Reshaping a Minibinder Against Shikimate Kinase

An arginine sits beside a pair of phenylalanines on shikimate kinase from Candidatus Pelagibacterales, placing a positive charge at the edge of a hydrophobic patch. This site is the target of a 63-residue minibinder. All structures and outcomes described here are computed predictions, assessed at the binding interface, and none has been measured.

Target sequence: MNSNKNLVFLGMMGSGKSSIGAMVSKQLNIPFIDIDNLIEEHAGMTISEIFKVNGEAYFRNLEEKITIKSLKHKKVVVSLGGGSFINDKIRKDILKNHFSFWLDWDDLVLIKRIKGSKKRPLASNSTDLEIKAIINKRKKVYSKANFKINCNKLTKSEIVKTIIKTYGLN

Starting binder: MKDISSSELRKALQSIVSKGSPNALEEILAVIRTYNLSEEQVVIVADFAMTYLEYEDEEEDDQ

Folding the sequences together gives this model.
Amino acid sequence: MNSNKNLVFLGMMGSGKSSIGAMVSKQLNIPFIDIDNLIEEHAGMTISEIFKVNGEAYFRNLEEKITIKSLKHKKVVVSLGGGSFINDKIRKDILKNHFSFWLDWDDLVLIKRIKGSKKRPLASNSTDLEIKAIINKRKKVYSKANFKINCNKLTKSEIVKTIIKTYGLN
Amino acid sequence: MKDISSSELRKALQSIVSKGSPNALEEILAVIRTYNLSEEQVVIVADFAMTYLEYEDEEEDDQ
Repeated sequence: MNSNKNLVFLGMMGSGKSSIGAMVSKQLNIPFIDIDNLIEEHAGMTISEIFKVNGEAYFRNLEEKITIKSLKHKKVVVSLGGGSFINDKIRKDILKNHFSFWLDWDDLVLIKRIKGSKKRPLASNSTDLEIKAIINKRKKVYSKANFKINCNKLTKSEIVKTIIKTYGLN
Repeated sequence: MKDISSSELRKALQSIVSKGSPNALEEILAVIRTYNLSEEQVVIVADFAMTYLEYEDEEEDDQ
């Protein structure tokens, strides 16, 4: 068992961070922390409501406080919010003290998931290029994670097995 | 193209979301085409857009 380090999962929306994190937590028999759920529990509101009503700066400050506090646990699985790893303080803490796993998907898979949401208006073709550019900027930061897990063409079970193997070799 | 301060940029982005526009994502992304953005400012827009996308689905439907 690697030390008291936490296992931290990051990735774009729709990457499966929470689902995969919960499965890893169950298989390793260690607790699971979903940062987005903690934020909503603390605020008594959904993150969408926090973002719309209180604004981005308020949300980011709350996210940082809850994430840093959660990372003080030992031997837990943490599913990050999609933007948490962009935060320099959060990222530096994770890279120094924990194991980070980036759930990586091809751009086209991510774009399809973003555009295919039934909750979203139809997007124009011009937005595809802008979405791809945004994905690429985030991937540059996510690539700093300790481990990159190529999720393409894999089931959730296969992704979990890859993570467990990677964790066991380190 | 117009110049914009990072403070004004953040306010413009927030206004789009607070209005509840059905085309909010497209309006957020159009900011990249509207202003002469520095690299840092493009990151601001990208981060804001991804936050919007990640969490827009959590709003309850009050039928």

The arginine is target R60, and the phenylalanines are target F51 and F59. The binder lays its third helix across them, while its first helix meets target F51, K52 and E56 and its second meets target E130 and I134. An acidic loop follows the third helix. Each trial makes substitutions in the best design so far, called the incumbent, which is replaced only by a variant predicted to be better.

Trial 1 makes F48W in the binder's third helix, where the phenylalanine rests against target F51 and E56. Introduced into the incumbent, F48W produces a predicted loss in binding. The variant cannot be placed reliably on the target, perhaps because the fused rings of tryptophan are too bulky for this spot.

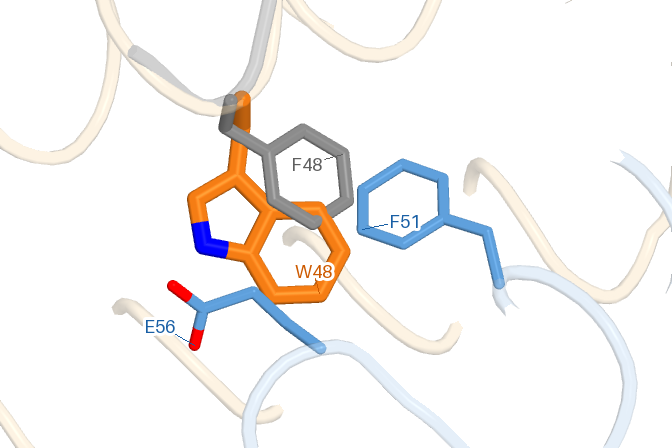
F48W beside target F51 and E56, with the old side chain in gray, the new one in orange and target residues in blue. Throughout, dashed lines are the polar contacts of just the one model drawn; a bond that most other predictions lack is treated as absent in the text.

Trial 2 combines T51D and E58Y. Binder T51, in the third helix, touches target F51 and F59 and hydrogen bonds to R60, while binder E58, in the loop, lies near the like charge of target E40. The predicted affinity shows a large decline from the incumbent, and no dependable bound structure emerges. Aspartate could in principle pair with the arginine, but burying its charge against aromatic rings probably costs more than the pairing repays.

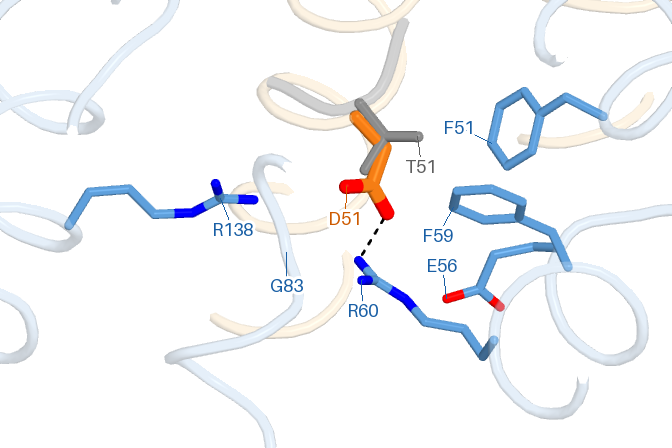
T51D among target F51, E56, F59, R60, G83 and R138.

Trial 3 pairs T51D with E59D, shortening a loop glutamate that lies against target K52 and forms a salt bridge with it. With the incumbent as the baseline, the pair sharply lowers predicted affinity, again leaving the placement uncertain. The shared T51D is the likely cause in both trials, although it is not tested alone.

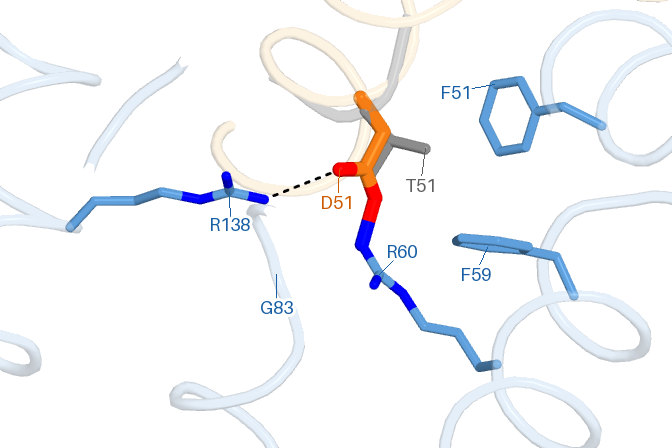
T51D with target F51, F59, R60, G83 and R138.

Trial 4 makes F48Y, adding a hydroxyl to the binder ring that contacts target F51 and E56. Introduced into the incumbent, F48Y produces no net change in predicted binding, so phenylalanine stays. Tyrosine keeps the same partners, while contacts elsewhere are both gained and lost. Taken with F48W, this suggests that a single six-membered ring fits the space.

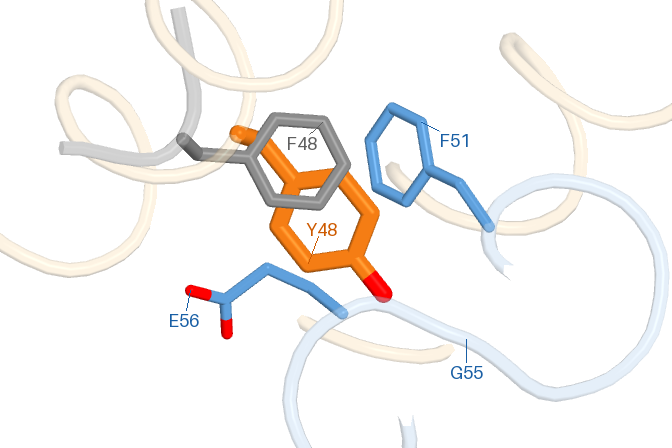
F48Y next to target F51, G55 and E56.

Trial 5 makes E59L, removing the loop charge that pairs with target K52. The computed affinity shows no real departure from the incumbent, which is retained. Leucine only grazes target M13, R113, S117 and R120, and binder E56 takes up a salt bridge with target K52. One acid in this loop can apparently cover for another.

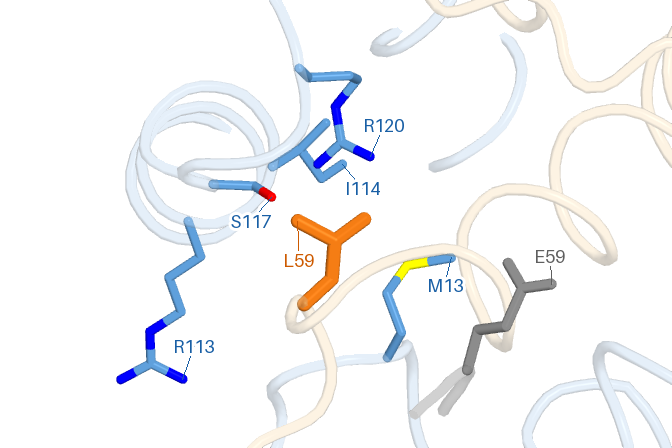
E59L near target M13, R113, I114, S117 and R120, with the old binder overlaid on the new pose.

Trial 6 combines E54K and D57E. Binder E54, in the third helix, touches target M13, forms a salt bridge with K17 and hydrogen bonds to the backbone of G82, though it also lies near the acidic D36. Binder D57, in the loop, just brushes target S117. Against the incumbent baseline, the pair greatly lowers predicted affinity, and the complex has no trustworthy arrangement. Lysine might suit target D36, but it would repel K17 and cannot accept a backbone hydrogen bond, which may explain the result.

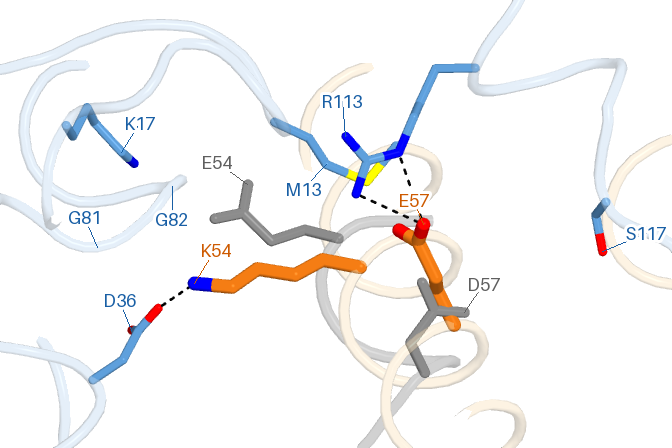
E54K and D57E with target M13, K17, D36, G81, G82, R113 and S117.

Trial 7 changes the same glutamate with E54V and adds E56D, shortening the binder loop residue that pairs with target R120. Introduced into the incumbent, these substitutions produce a loss in modelled binding. The new contacts cannot be assigned with confidence. Valine has none of the polar chemistry of glutamate, and aspartate may reach the arginine less easily, so either could contribute.

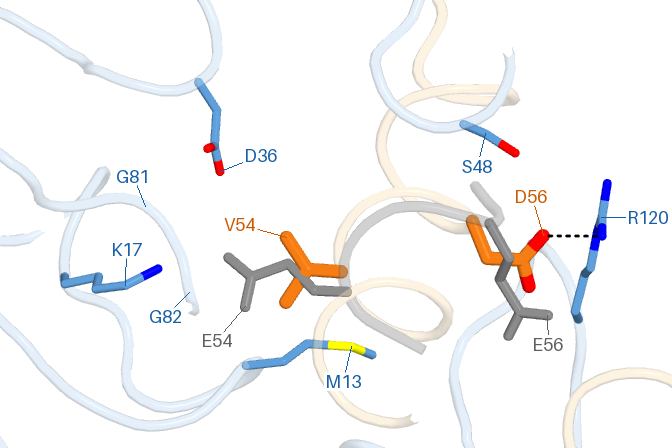
E54V and E56D with target M13, K17, D36, S48, G81, G82 and R120.

Trial 8 makes T51M, at the threonine facing target F51, F59 and R60, together with D57K, at the loop position skimming target S117. The expected affinity declines steeply from the incumbent, with no reliable binding geometry. Methionine is uncharged, but it is longer than threonine and lacks the hydroxyl, so size and hydrogen bonding may both matter here. The charge reversal in the loop could also play a part.

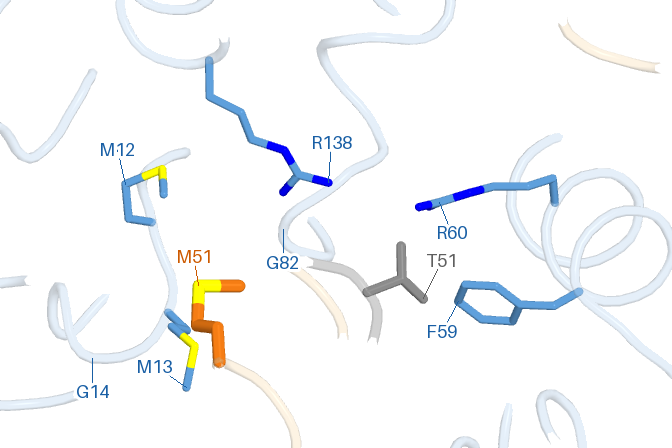
T51M near target M12, M13, G14, F59, R60, G82 and R138, with the variant overlaid on the earlier design's pose.

Trial 9 combines M50L and E60D. Binder M50, in the third helix, nestles against target M12, M13, I134 and R138, whereas binder E60, in the loop, has no lasting contact. With the incumbent as the baseline, the pair raises predicted affinity, and both substitutions are carried forward. L50 keeps target M12, I134 and R138 but gives up M13, and D60 remains unengaged. Leucine may fill the hollow with less loss of flexibility than methionine, but the contacts alone do not explain the gain or say which substitution supplies it.

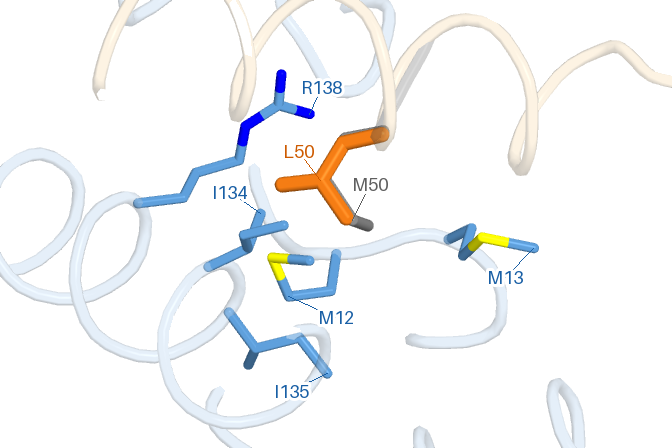
M50L among target M12, M13, I134, I135 and R138.

Trial 10 makes L50Q, placing an amide where leucine meets target M12, I134 and R138. Introduced into the incumbent, L50Q produces a large predicted loss in binding. No convincing pose remains. Because this substitution stands alone, it is good evidence that the hollow favors a nonpolar side chain, presumably because a buried amide sheds water without finding new partners.

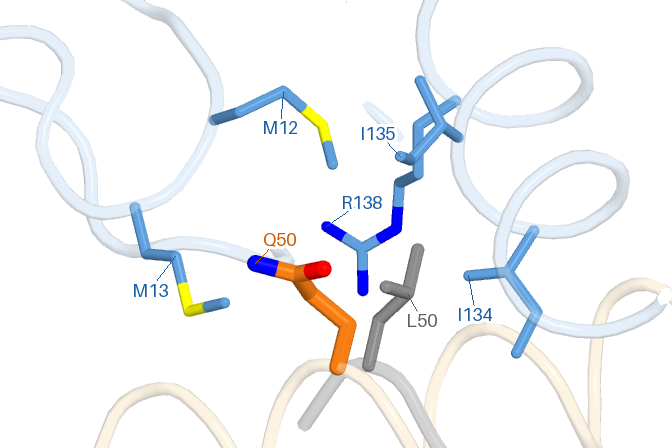
L50Q among target M12, M13, I134, I135 and R138.

Trial 11 puts L50V in that same hollow and adds E54W. In the incumbent, binder E54 touches target M13 and bonds to the G82 backbone, close to D36. The modelled affinity falls far below that of the incumbent, and the binder's position is left in doubt. Valine may underfill its site, while tryptophan may crowd a polar one.

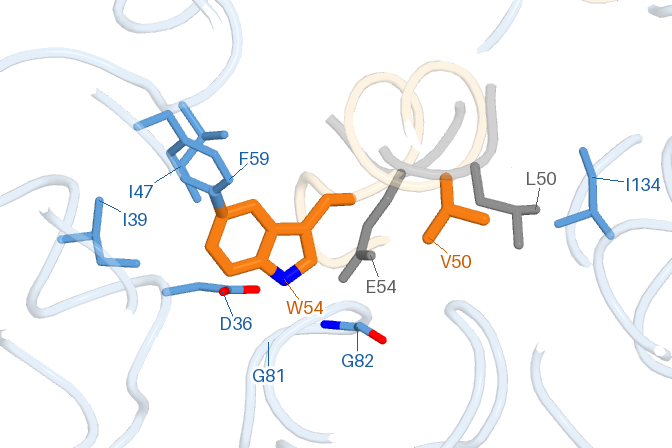
E54W and L50V with target D36, I39, I47, F59, G81, G82 and I134.

Trial 12 makes V17A and L53A. Binder V17, in the first helix, leans on target F51 and K52, and binder L53, in the third, on target I114 and R120. Relative to the incumbent, the pair lowers predicted affinity. A17 scarcely reaches its former partners, and A53 contacts target M13 instead of I114 and R120. Binder L50 picks up target I114, but binder L29 loses target E130. The small methyl groups probably bury too little surface.

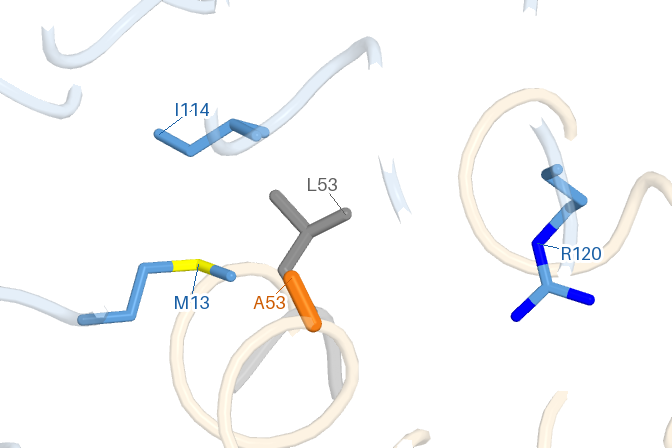
L53A beside target M13, I114 and R120.

Trial 13 combines D47W and T51Q in the third helix. Binder D47 forms salt bridges with target R60 and R138 near the like charge of target E56, and binder T51 contacts target F51, F59 and R60. Introduced into the incumbent, the pair produces a severe loss in computed binding, with no credible docked arrangement. Losing the acid between the arginines and enlarging the threonine are both plausible causes.

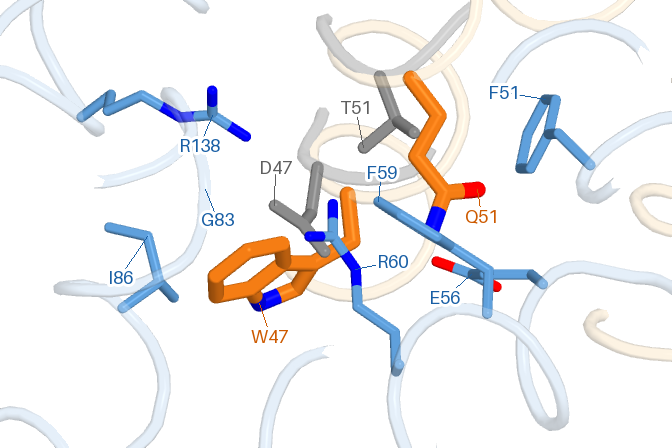
T51Q and D47W near target F51, E56, F59, R60, G83, I86 and R138, with the variant overlaid on the earlier design's pose.

Trial 14 makes L53N and E56N, replacing the binder leucine that lies against target I114 and R120 and the binder glutamate that pairs with that arginine. The predicted affinity shows a large decline from the incumbent. Although the pose is too uncertain to read, the likely cost is the joint removal of hydrophobic surface and charge attraction from one region.

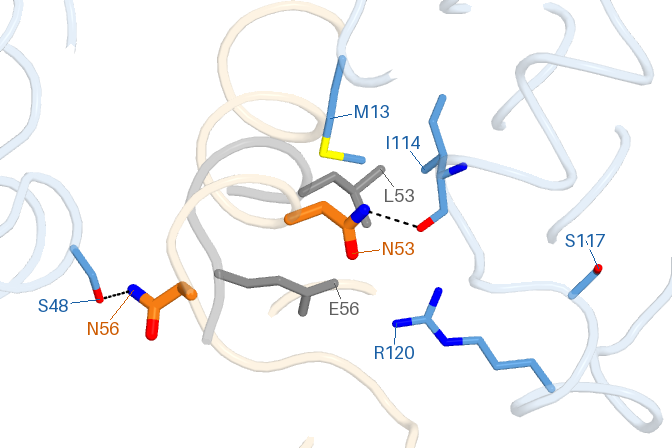
L53N and E56N with target M13, S48, I114, S117 and R120.

Trial 15 makes I32M in the binder's second helix, where isoleucine has no consistent contact with the target. With the incumbent as the baseline, I32M raises predicted affinity and is carried forward. Methionine settles against target E130, suggesting that its longer, unbranched chain spans a gap that isoleucine cannot.

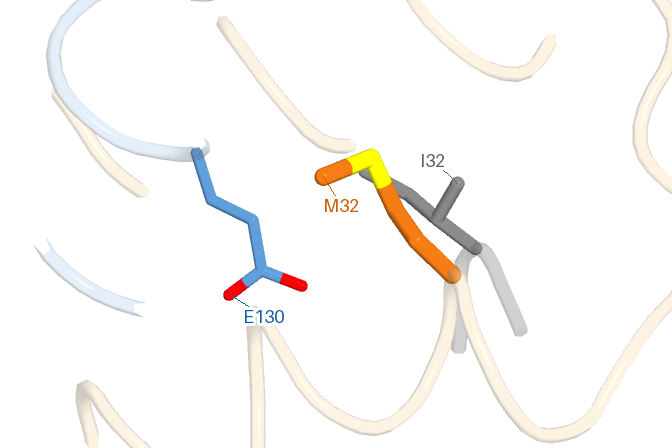
I32M beside target E130.

Trial 16 combines L25F and D47E. Binder L25, in the second helix, makes only glancing contact with target L122 and I131, and binder D47 at this stage pairs with target R138 alone. Introduced into the incumbent, the substitutions produce a predicted gain in binding, and both are kept. F25 rests on target I131 and I134, while E47 bridges target R60 and R138 and lies against I86. Binder E54 also gains a salt bridge with target R138, and binder L53 gains contact with target K118, although binder L53 and E56 both let go of target R120. Longer reach with similar chemistry probably helps, but the two contributions cannot be separated.

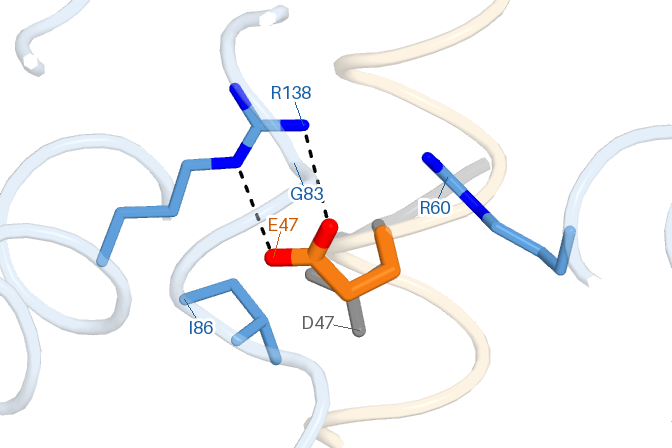
D47E among target R60, G83, I86 and R138.

Trial 17 makes D60L at a binder loop position with no stable partner. The expected affinity shows no appreciable departure from the incumbent, so aspartate stays. Leucine contacts target M13, R113 and I114, and its backbone hydrogen bonds to that of target G14. Other contacts appear as well, but binder L53 and E56 lose their hold on target K118, so gains and losses may cancel.

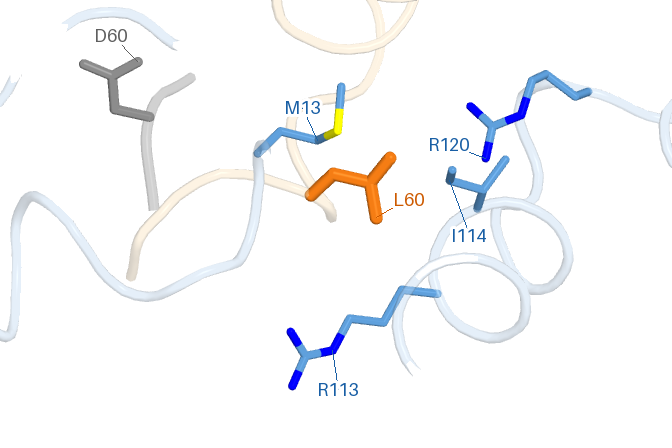
D60L near target M13, R113, I114 and R120, with the old binder overlaid on the new pose.

Trial 18 combines V17A and D57L. Binder V17 still meets target F51 and K52, while binder D57 now lies along target K118 and K119 and hydrogen bonds to the K119 backbone. Against the incumbent baseline, the pair lowers predicted affinity and is set aside. A17 again hardly reaches its neighbors, L57 shifts to target I114 and S117, and binder L53 and E56 lose target K118. New contacts, including binder Y52 with target F51, apparently do not compensate. Both trials containing V17A fare worse, though neither isolates it.

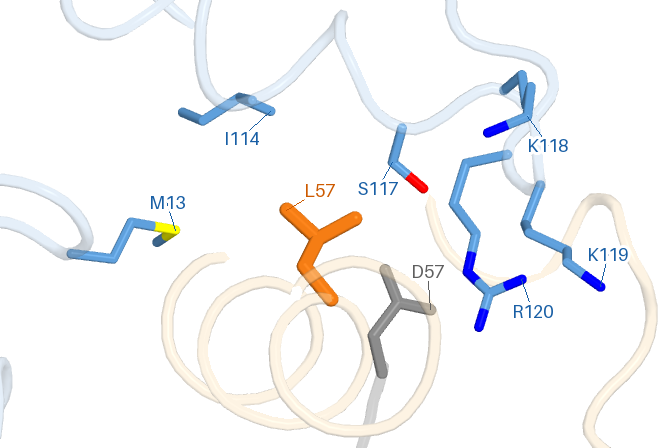
D57L with target M13, I114, S117, K118, K119 and R120.

The best design overall carries L25F, I32M, D47E, M50L and E60D. It is predicted to bind far better than the starting design, and its interface is modelled with confidence.

Final binder: MKDISSSELRKALQSIVSKGSPNAFEEILAVMRTYNLSEEQVVIVAEFALTYLEYEDEEDDDQ

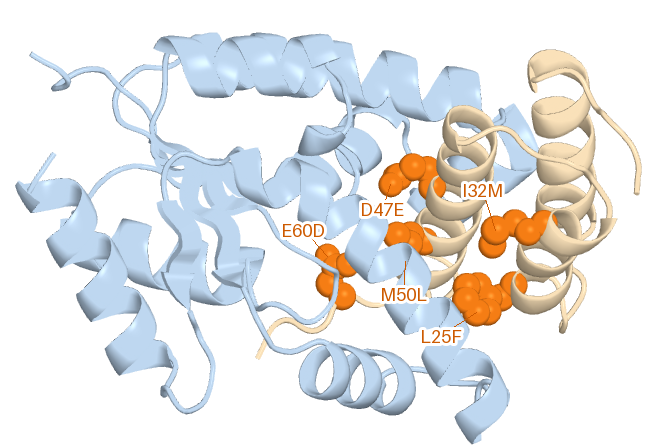
The whole final complex, with the target in pale blue, the binder in pale orange and side chains that differ from the start as orange spheres.

The predictions favor a binder whose third helix carries the interface with a mixture of acids and closely fitted hydrophobic groups. They favor glutamate at binder position 47 to span target R60 and R138, phenylalanine or tyrosine at 48 against target F51, and leucine at 50 against target M12 and I134. A small, hydroxyl-bearing threonine suits position 51, leucine suits 53 beside target I114, and glutamate suits 54 near target K17, G82 and R138, although these positions are only ever changed alongside others. Binder Y55 contacts target D36, I47, S48 and F59 but is untested.

Around this core, the predictions favor valine at binder position 17, phenylalanine at 25 and methionine at 32, even though the methionine's contact with target E130 does not persist in the final model. Acids at binder positions 56 and 57 suit the basic target loop around K118 and K119, while positions 59 and 60 tolerate leucine without benefit. The changes to avoid, on these predictions, are tryptophan at 48, a polar residue at 50, charge or bulk at 51, loss of the acids at 47 and 54, and smaller or more polar side chains where 17 and 53 meet the target.